The target was a STAS/SEC14 domain-containing protein from Hymenobacter.

Target sequence: MKQLYSSTHLNVYLHEGSHNTVELQWLDFANSDELRRNILEGLRLAQLHRAKSWLADNRLLRAIRPKDFEWMGPAIITPLDELGLKRIAVVESQDAINRMGVTSFLAAVVPGTGITTRYFTTPEEARAWAAQPF

Starting minibinder sequence: SMKTLKKLKDVIVEIKEQIDTLIDLYKRYKDNKKNHGDDPEGIKKRKDLIPKMIYAIITIILLTIEAISLLIEYLSQ

Co-folded model of the target and the binder:
């Protein structure tokens, strides 16, 4: 795997294989501005590398604001679907409120797209699933 | 410790961001009620805001408890 981007709040990795996976590894709490800036960089890199899978490692991320969930639909999910993304793998946060929010968000926005979502407790399992040949 | 103080600072920022979000959600609810009254589409939009406000309120309560816990931990060191 190759590190594409690093900030105080996020590492982005590229996993190459039969298709590309972009992994967003959250490192700490991120306020609204930090969340949006960093996740947009993840989107840019997914587009640049023609990713078919997106892995969100949310283990250290905390509760996300409802306004940011409202923003992520059109700003992140729609462009990912237009890119032809097929999988979103989520490594679940330790924060129960984050887990509830992310689960509810994806349940609301993923139907009607070509994207399949799955939830994992470890990044190793998430990476294996995201990398599975189609 | 500096680690505990950083965590406390981050939790306070989280609380502020959730409060700002809750204020925005409440303003959107009131503006919708004022502008659309009992129009069915207006009522639907207001109903969609309620779970988001509840989510923010619950999150603020839990973060406040965590901030108090972190403050106690910091002062005991």
């Amino acid at each position: 795997m190759k590190q594409l981007y690093s900030s105080t709040h996020l590492n982005v990795y590229l996993h190459e294989g039969s298709h590309n996976t972009v992994e967003l590894q959250w490192l700490d709490f991120a306020n609204s501005d930090e969340l949006r800036r960093n996740i947009l960089e993840g989107l840019r890199l997914a587009q640049l590398h023609r990713a078919k899978s997106w892995l969100a490692d949310n283990r250290l991320l905390r509760a996300i604001r409802p306004k940011d969930f409202e923003w992520m639909g059109p700003a992140i999910i729609t462009p990912l679907d237009e890119l032809g993304l097929k999988r979103i793998a989520v490594v679940e946060s330790q924060d129960a409120i984050n887990r509830m929010g992310v689960t509810s968000f994806l349940a609301a926005v993923v139907p009607g797209t070509g994207i399949t979502t799955r939830y994992f407790t470890t990044p190793e399992e998430a990476r294996a699933w995201a990398a599975q040949p189609f | 410790s500096m680690k505990t103080l950083k965590k406390l600072k981050d939790v306070i920022v989280e609380i502020k961001e959730q409060i700002d979000t809750l204020i925005d959600l409440y303003k959107r609810y009131k503006d919708n009620k004022k502008n659309h009254g009992d129009d069915p589409e207006g009522i639907k939009k207001r109903k969609d805001l309620i779970p988001k406000m509840i989510y923010a309120i619950i999150t603020i309560i839990l973060l406040t408890i965590e901030a108090i816990s972190l403050l106690i931990e910091y002062l005991s060191q």

All structures and effects on binding were computed, and none was tested by experiment.

## Mutant 1: Y55->V

The binder with Y55->V, in helix 2, was a far weaker predicted hit than the starting design, which remained the running best. The tyrosine had hydrogen-bonded to the target backbone at I64 and I97 and rested against P66, I97 and G101. With valine, no reliable binding pose emerged, perhaps because a short, nonpolar side chain could not span these sites.

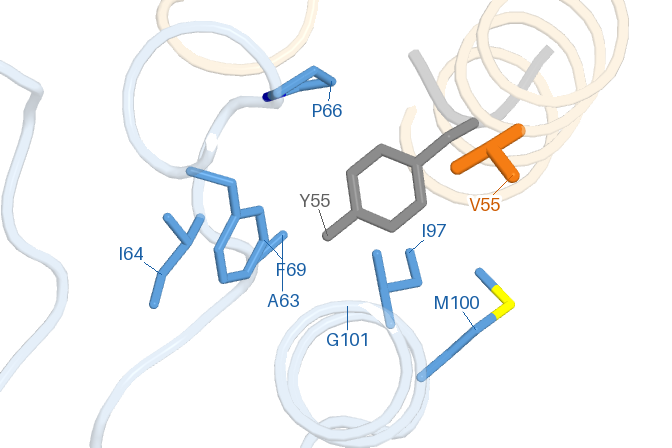
Binder Y55->V is shown near target I64, P66 and I97, with the old side chain gray, the new one orange and target residues blue. In every panel, a dashed line is a polar contact in that particular model; the text goes by what most predictions agree on, which may be fewer bonds.

## Mutant 2: T21->D

With T21->D, in helix 1, the design ranked above the running best in predicted binding. Like threonine, aspartate lay against target R65, P66 and K67, but it added a salt bridge to R65 and a hydrogen bond to the K67 backbone. These polar bonds probably outweighed losses elsewhere, including the bond from binder Y55 to the target I97 backbone. The substitution was carried forward.

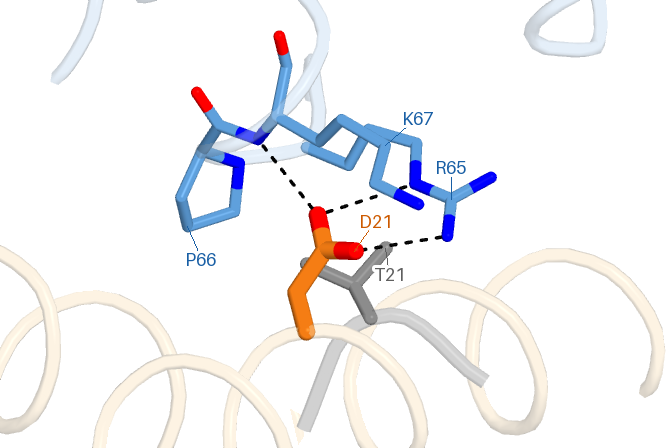
Binder T21->D is shown beside target R65, P66 and K67.

## Mutant 3: Y55->I

Carrying Y55->I, the binder was predicted to bind far worse than the running best. Tyrosine had bonded to the target I64 backbone and touched P66, I97, M100 and G101, whereas isoleucine held no steady contact and the binder shifted. Hydrophobicity alone was apparently insufficient here.

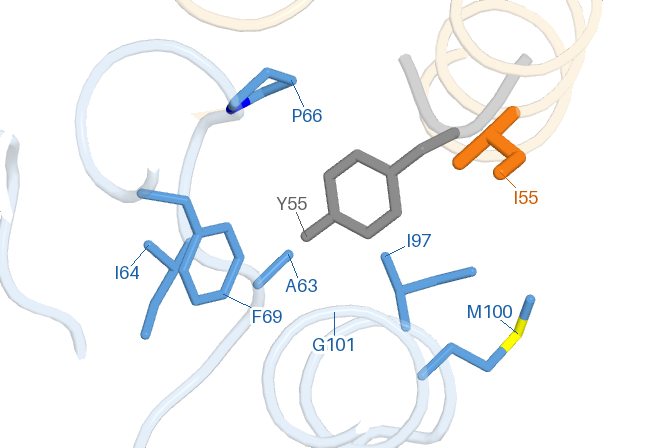
Binder Y55->I is shown near target I64, I97 and M100.

## Mutant 4: D21->E

The prediction for the D21->E mutant was much poorer binding. Glutamate kept the bond to the target K67 backbone but lost the salt bridge to R65, while binder E14 switched from target R62 to R65. The charge was unchanged, so the extra methylene group probably fitted poorly and disturbed neighboring contacts.

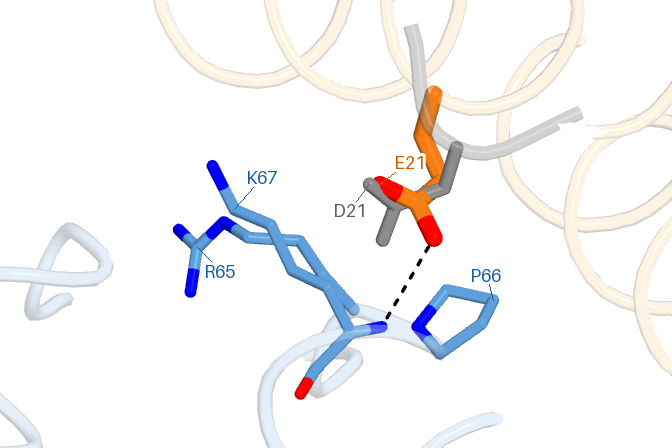
Binder D21->E is shown beside target R65, P66 and K67.

## Mutant 5: D10->W

When D10->W was introduced in helix 1, the computed verdict was improved binding. Aspartate had touched target F29, and the larger indole reached R62 as well. Binder E14 traded its salt bridge with target R62 for one with R65, and binder I58 met target M100. A broad ring plausibly suited the aromatic F29 and the long R62 side chain. Tryptophan joined D21 in the running best.

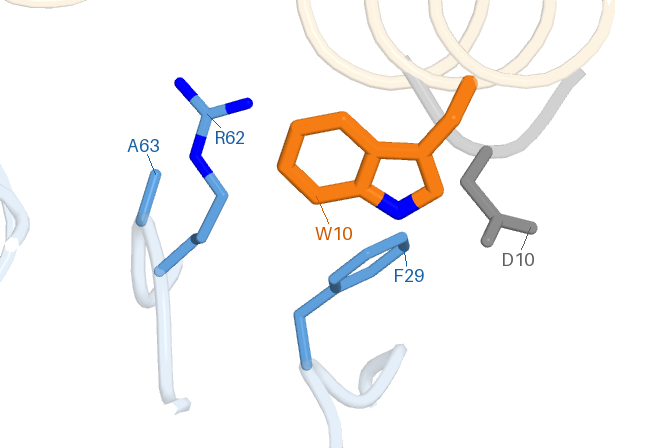
Binder D10->W is shown with target F29, R62 and A63.

## Mutant 6: Y55->F

Y55->F in the binder greatly weakened predicted binding. Tyrosine had nestled among target I64, P66, F69, I97, M100 and G101, but the mutant could not be placed with confidence. Only the hydroxyl had been removed, which suggested that its bond to the target I64 backbone helped seat the ring.

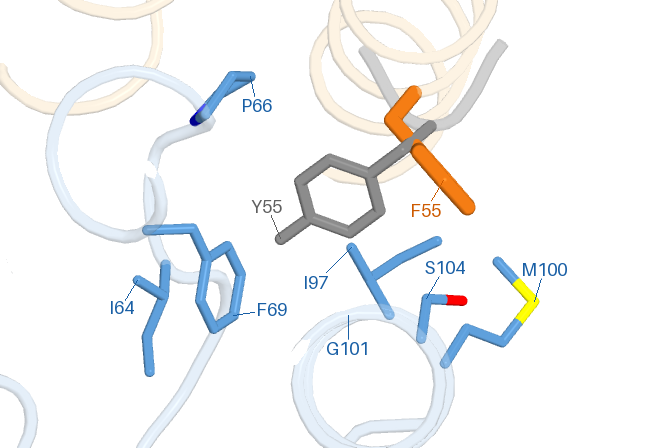
Binder Y55->F is shown among target I64, F69 and M100.

## Mutant 7: T59->M

The binder with T59->M, in helix 2, was a much weaker computed hit than the running best. Threonine had leaned on target I97, and methionine left the binding pose uncertain. The longer side chain may have crowded that spot, though there were no reliable contacts to confirm this.

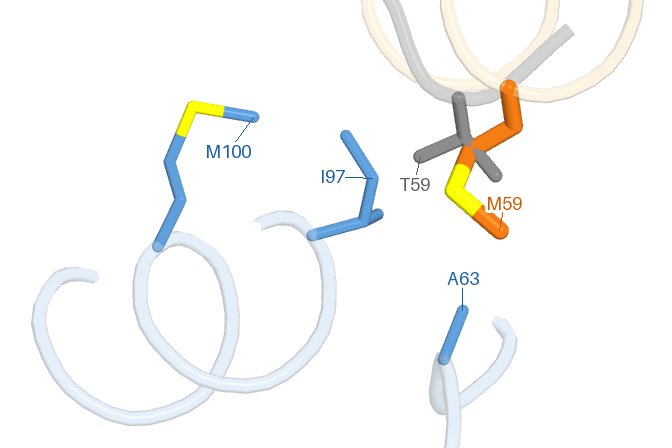
Binder T59->M is shown near target A63, I97 and M100.

## Mutant 8: Q18->D

With Q18->D, in helix 1, the design ranked far below the running best as a predicted binder. Glutamine had only grazed the target stretch from A63 to P66, yet aspartate gave no dependable pose. Such light contacts did not explain so large a loss.

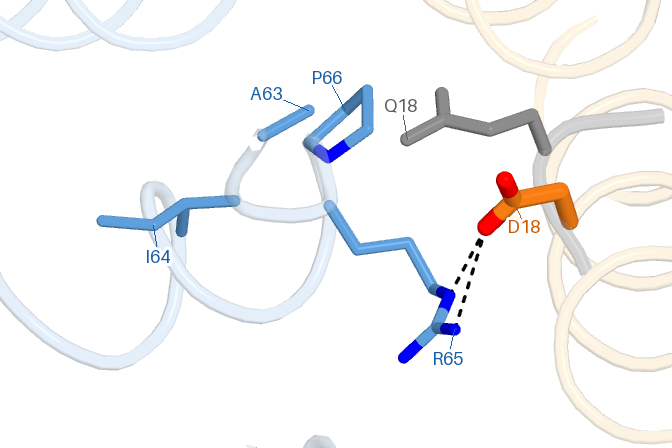
Binder Q18->D is shown beside target A63, I64, R65 and P66.

## Mutant 9: E14->Q

Carrying E14->Q in helix 1, the binder was expected to bind better than the running best. The neutral amide gave up a salt bridge to target R65 and settled against A63. Binder W10 gained a hydrogen bond to the target A30 backbone, and binder K6 paired with target D28 and touched F29. The lost bridge may have been dispensable because binder D21 already engaged that arginine. Q14 was kept alongside W10 and D21.

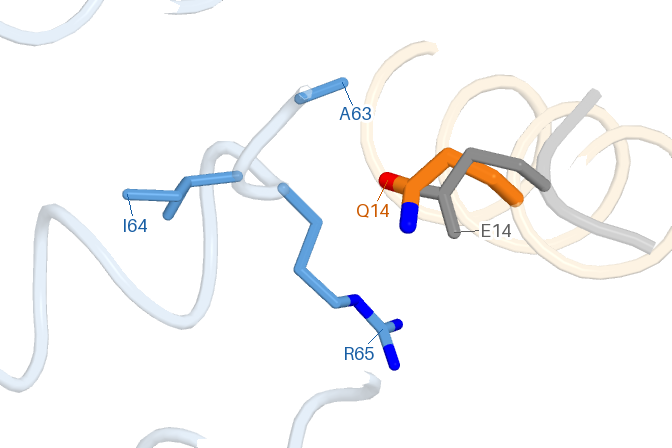
Binder E14->Q is shown with target A63, I64 and R65.

## Mutant 10: D21->E

For D21->E on this new background, the prediction was far worse binding. Glutamate retained both the salt bridge to target R65 and the bond to the K67 backbone. However, binder W10 lost its bond to target A30, and binder W10 and Q14 both left target A63. Accommodating the longer acid seemed to cost contacts farther along the helix.

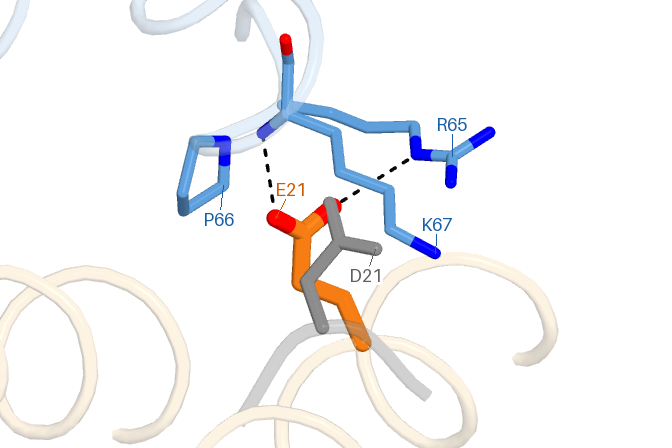
Binder D21->E is shown near target R65, P66 and K67.

## Mutant 11: Y55->M

Once Y55->M was introduced, the modeled verdict was impaired binding. Of the tyrosine's target partners, methionine retained only M100. Position 55 and binder Q18, which by now also bonded to the target I64 backbone, both lost their bonds there. A flexible chain appeared to be a poor replacement for a rigid ring with a polar tip.

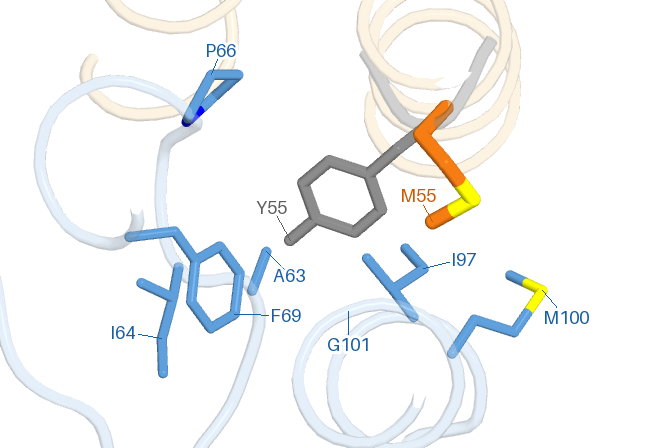
Binder Y55->M is shown among target I64, I97 and M100.

## Mutant 12: Y55->H

Y55->H in the binder weakened predicted binding. Histidine touched target M100 and G101 and bonded to the G101 backbone, but gave up I64, P66, F69 and I97. Binder Q18 also lost its bond to target I64. The smaller ring was probably too short to bridge the target's loop and helix as tyrosine had.

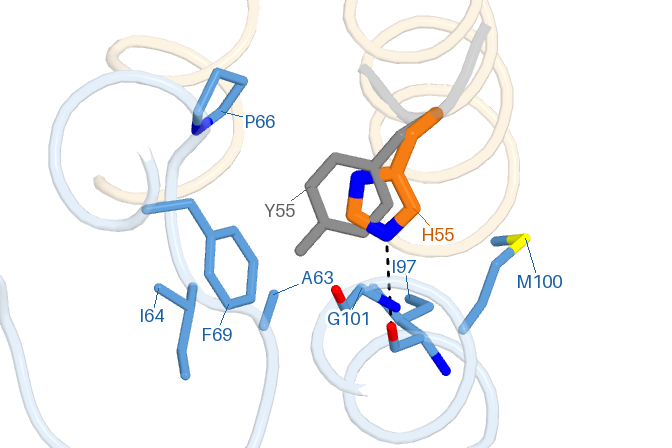
Binder Y55->H is shown near target I64, M100 and G101.

## Mutant 13: D21->V

The binder with D21->V was a far weaker predicted hit than the running best. No trustworthy pose was found. Valine's side chain could supply neither the salt bridge to target R65 nor the hydrogen bond to the K67 backbone, which likely removed an anchor.

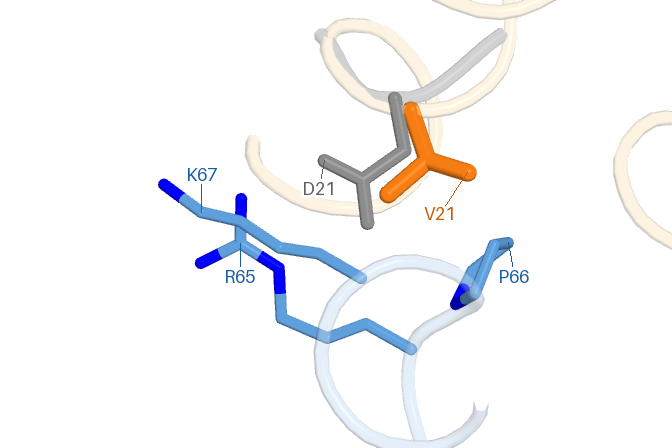
Binder D21->V is laid onto the earlier design's pose beside target R65, P66 and K67.

## Mutant 14: W10->E

With W10->E, the design fell far below the running best in computed binding. Tryptophan had covered target F29, A30, R62 and A63 and bonded to the A30 backbone. Glutamate kept only F29 and brought a negative charge close to target D28, so repulsion may have compounded the lost packing.

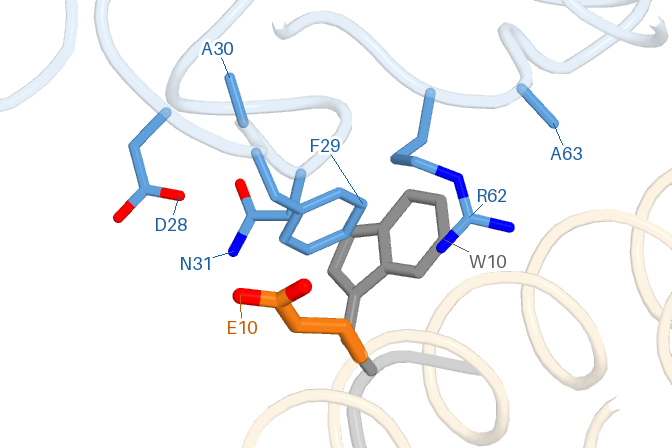
Binder W10->E is shown with target D28, F29 and A30.

## Mutant 15: W10->K

Carrying W10->K, the binder was predicted to bind much worse than the running best. Lysine formed a salt bridge with target D28, but binder K6 lost its own bridge to that residue, and the indole's contacts disappeared. Complementary charge apparently could not replace the ring.

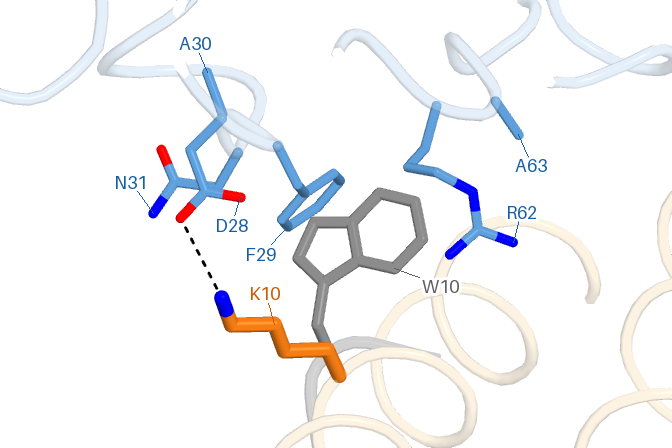
Binder W10->K is shown near target D28, F29 and R62.

## Mutant 16: W10->H

For the W10->H mutant, the expected result was far poorer binding. Histidine stayed against target F29 but lacked the contacts with A30, R62 and A63, and binder E17 lost its salt bridge to target R65. A small aromatic ring seemed unable to cover this surface.

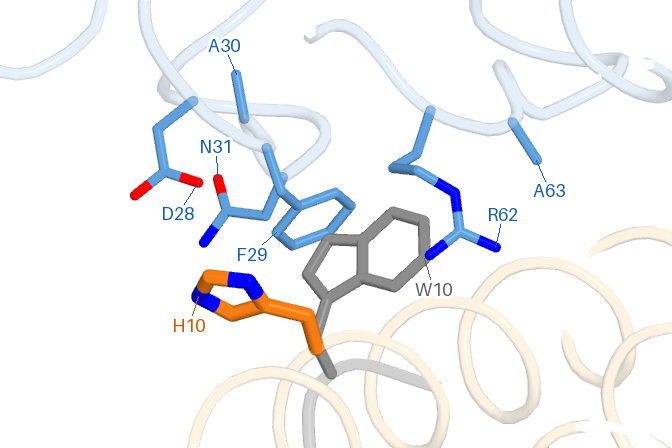
Binder W10->H is shown beside target F29, A30 and R62.

## Mutant 17: W10->V

When W10->V was introduced, the computed verdict was severely impaired binding. Valine also retained only target F29. Binder Q14 found new hydrogen bonds to target R62 and the A63 backbone, while binder K6 lost its hold on target D28 and F29. The result again pointed to the indole's breadth and its bond to target A30.

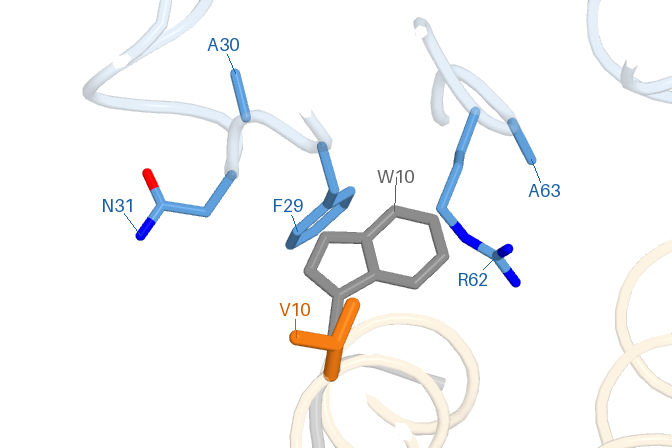
Binder W10->V is shown with target F29, R62 and A63.

## Mutant 18: Y55->F

Y55->F, now in the binder containing Q14, weakened modeled binding. This time a pose emerged, with the ring against target I97, M100 and G101 but no longer against I64, P66 or F69. The bonds to the target I64 backbone from binder positions 55 and 18 were both lost, supporting the idea that the hydroxyl tethered the ring to that loop.

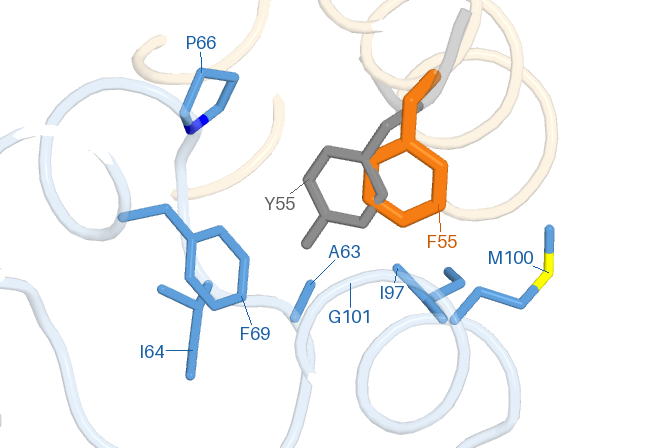
Binder Y55->F is shown near target I64, I97 and G101.

## Mutant 19: Q18->D

The binder with Q18->D, on the same background, was a far weaker predicted hit than the running best. Here glutamine had hydrogen-bonded to the target I64 backbone, and aspartate again left the pose unresolved. A shorter, charged side chain with no donor group may have suited this loop poorly, since it had also failed before that bond appeared.

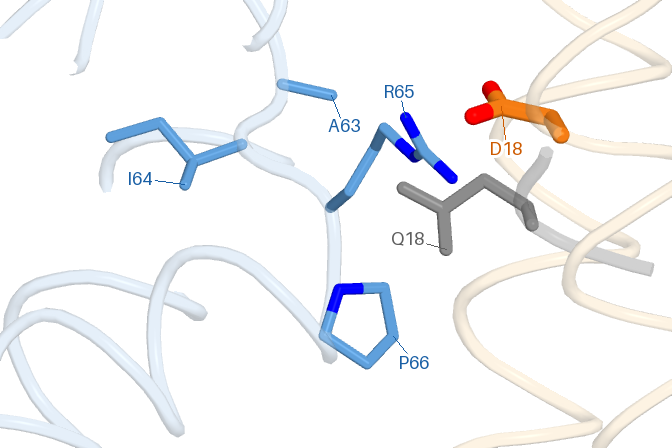
Binder Q18->D is shown near target A63, I64 and R65.

## What the predictions favored

The overall best design carried D10->W/E14->Q/T21->D. It ranked far above the start in predicted binding, and its interface was modeled with confidence.

Final sequence: SMKTLKKLKWVIVQIKEQIDDLIDLYKRYKDNKKNHGDDPEGIKKRKDLIPKMIYAIITIILLTIEAISLLIEYLSQ

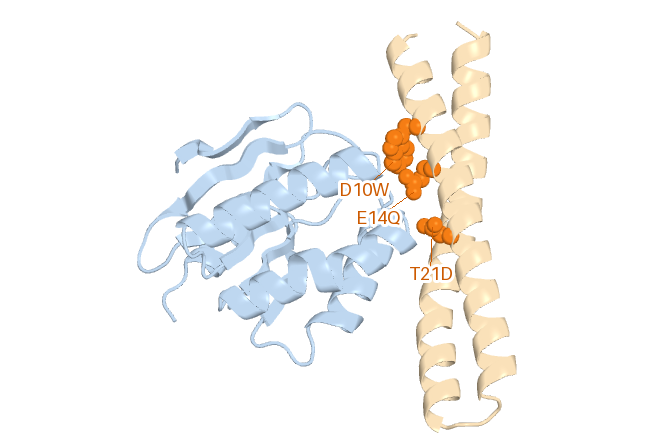
The final complex is shown with the target pale blue, the binder pale orange and the side chains of D10->W/E14->Q/T21->D as orange spheres.

The predictions favored side chains that both packed against the target and bonded to its backbone. On binder helix 1, this meant a broad tryptophan at position 10, covering target F29 and R62 and bonding to A30, and a short aspartate at 21, pairing with target R65 and bonding to K67. Between them, neutral glutamines at 14 and 18 suited the target loop at A63 and I64. On helix 2, tyrosine at 55 outperformed every replacement tried, apparently because its ring packed against target I97, M100 and G101 while its hydroxyl reached I64. Salt bridges from binder K6, E17, R28, K52 and E66 accompanied these contacts, although those positions were never varied.

The predictions disfavored smaller residues at binder position 10, a longer acid or a nonpolar valine at 21, aspartate at 18, methionine in place of the compact threonine at 59, and even the loss of the hydroxyl at 55.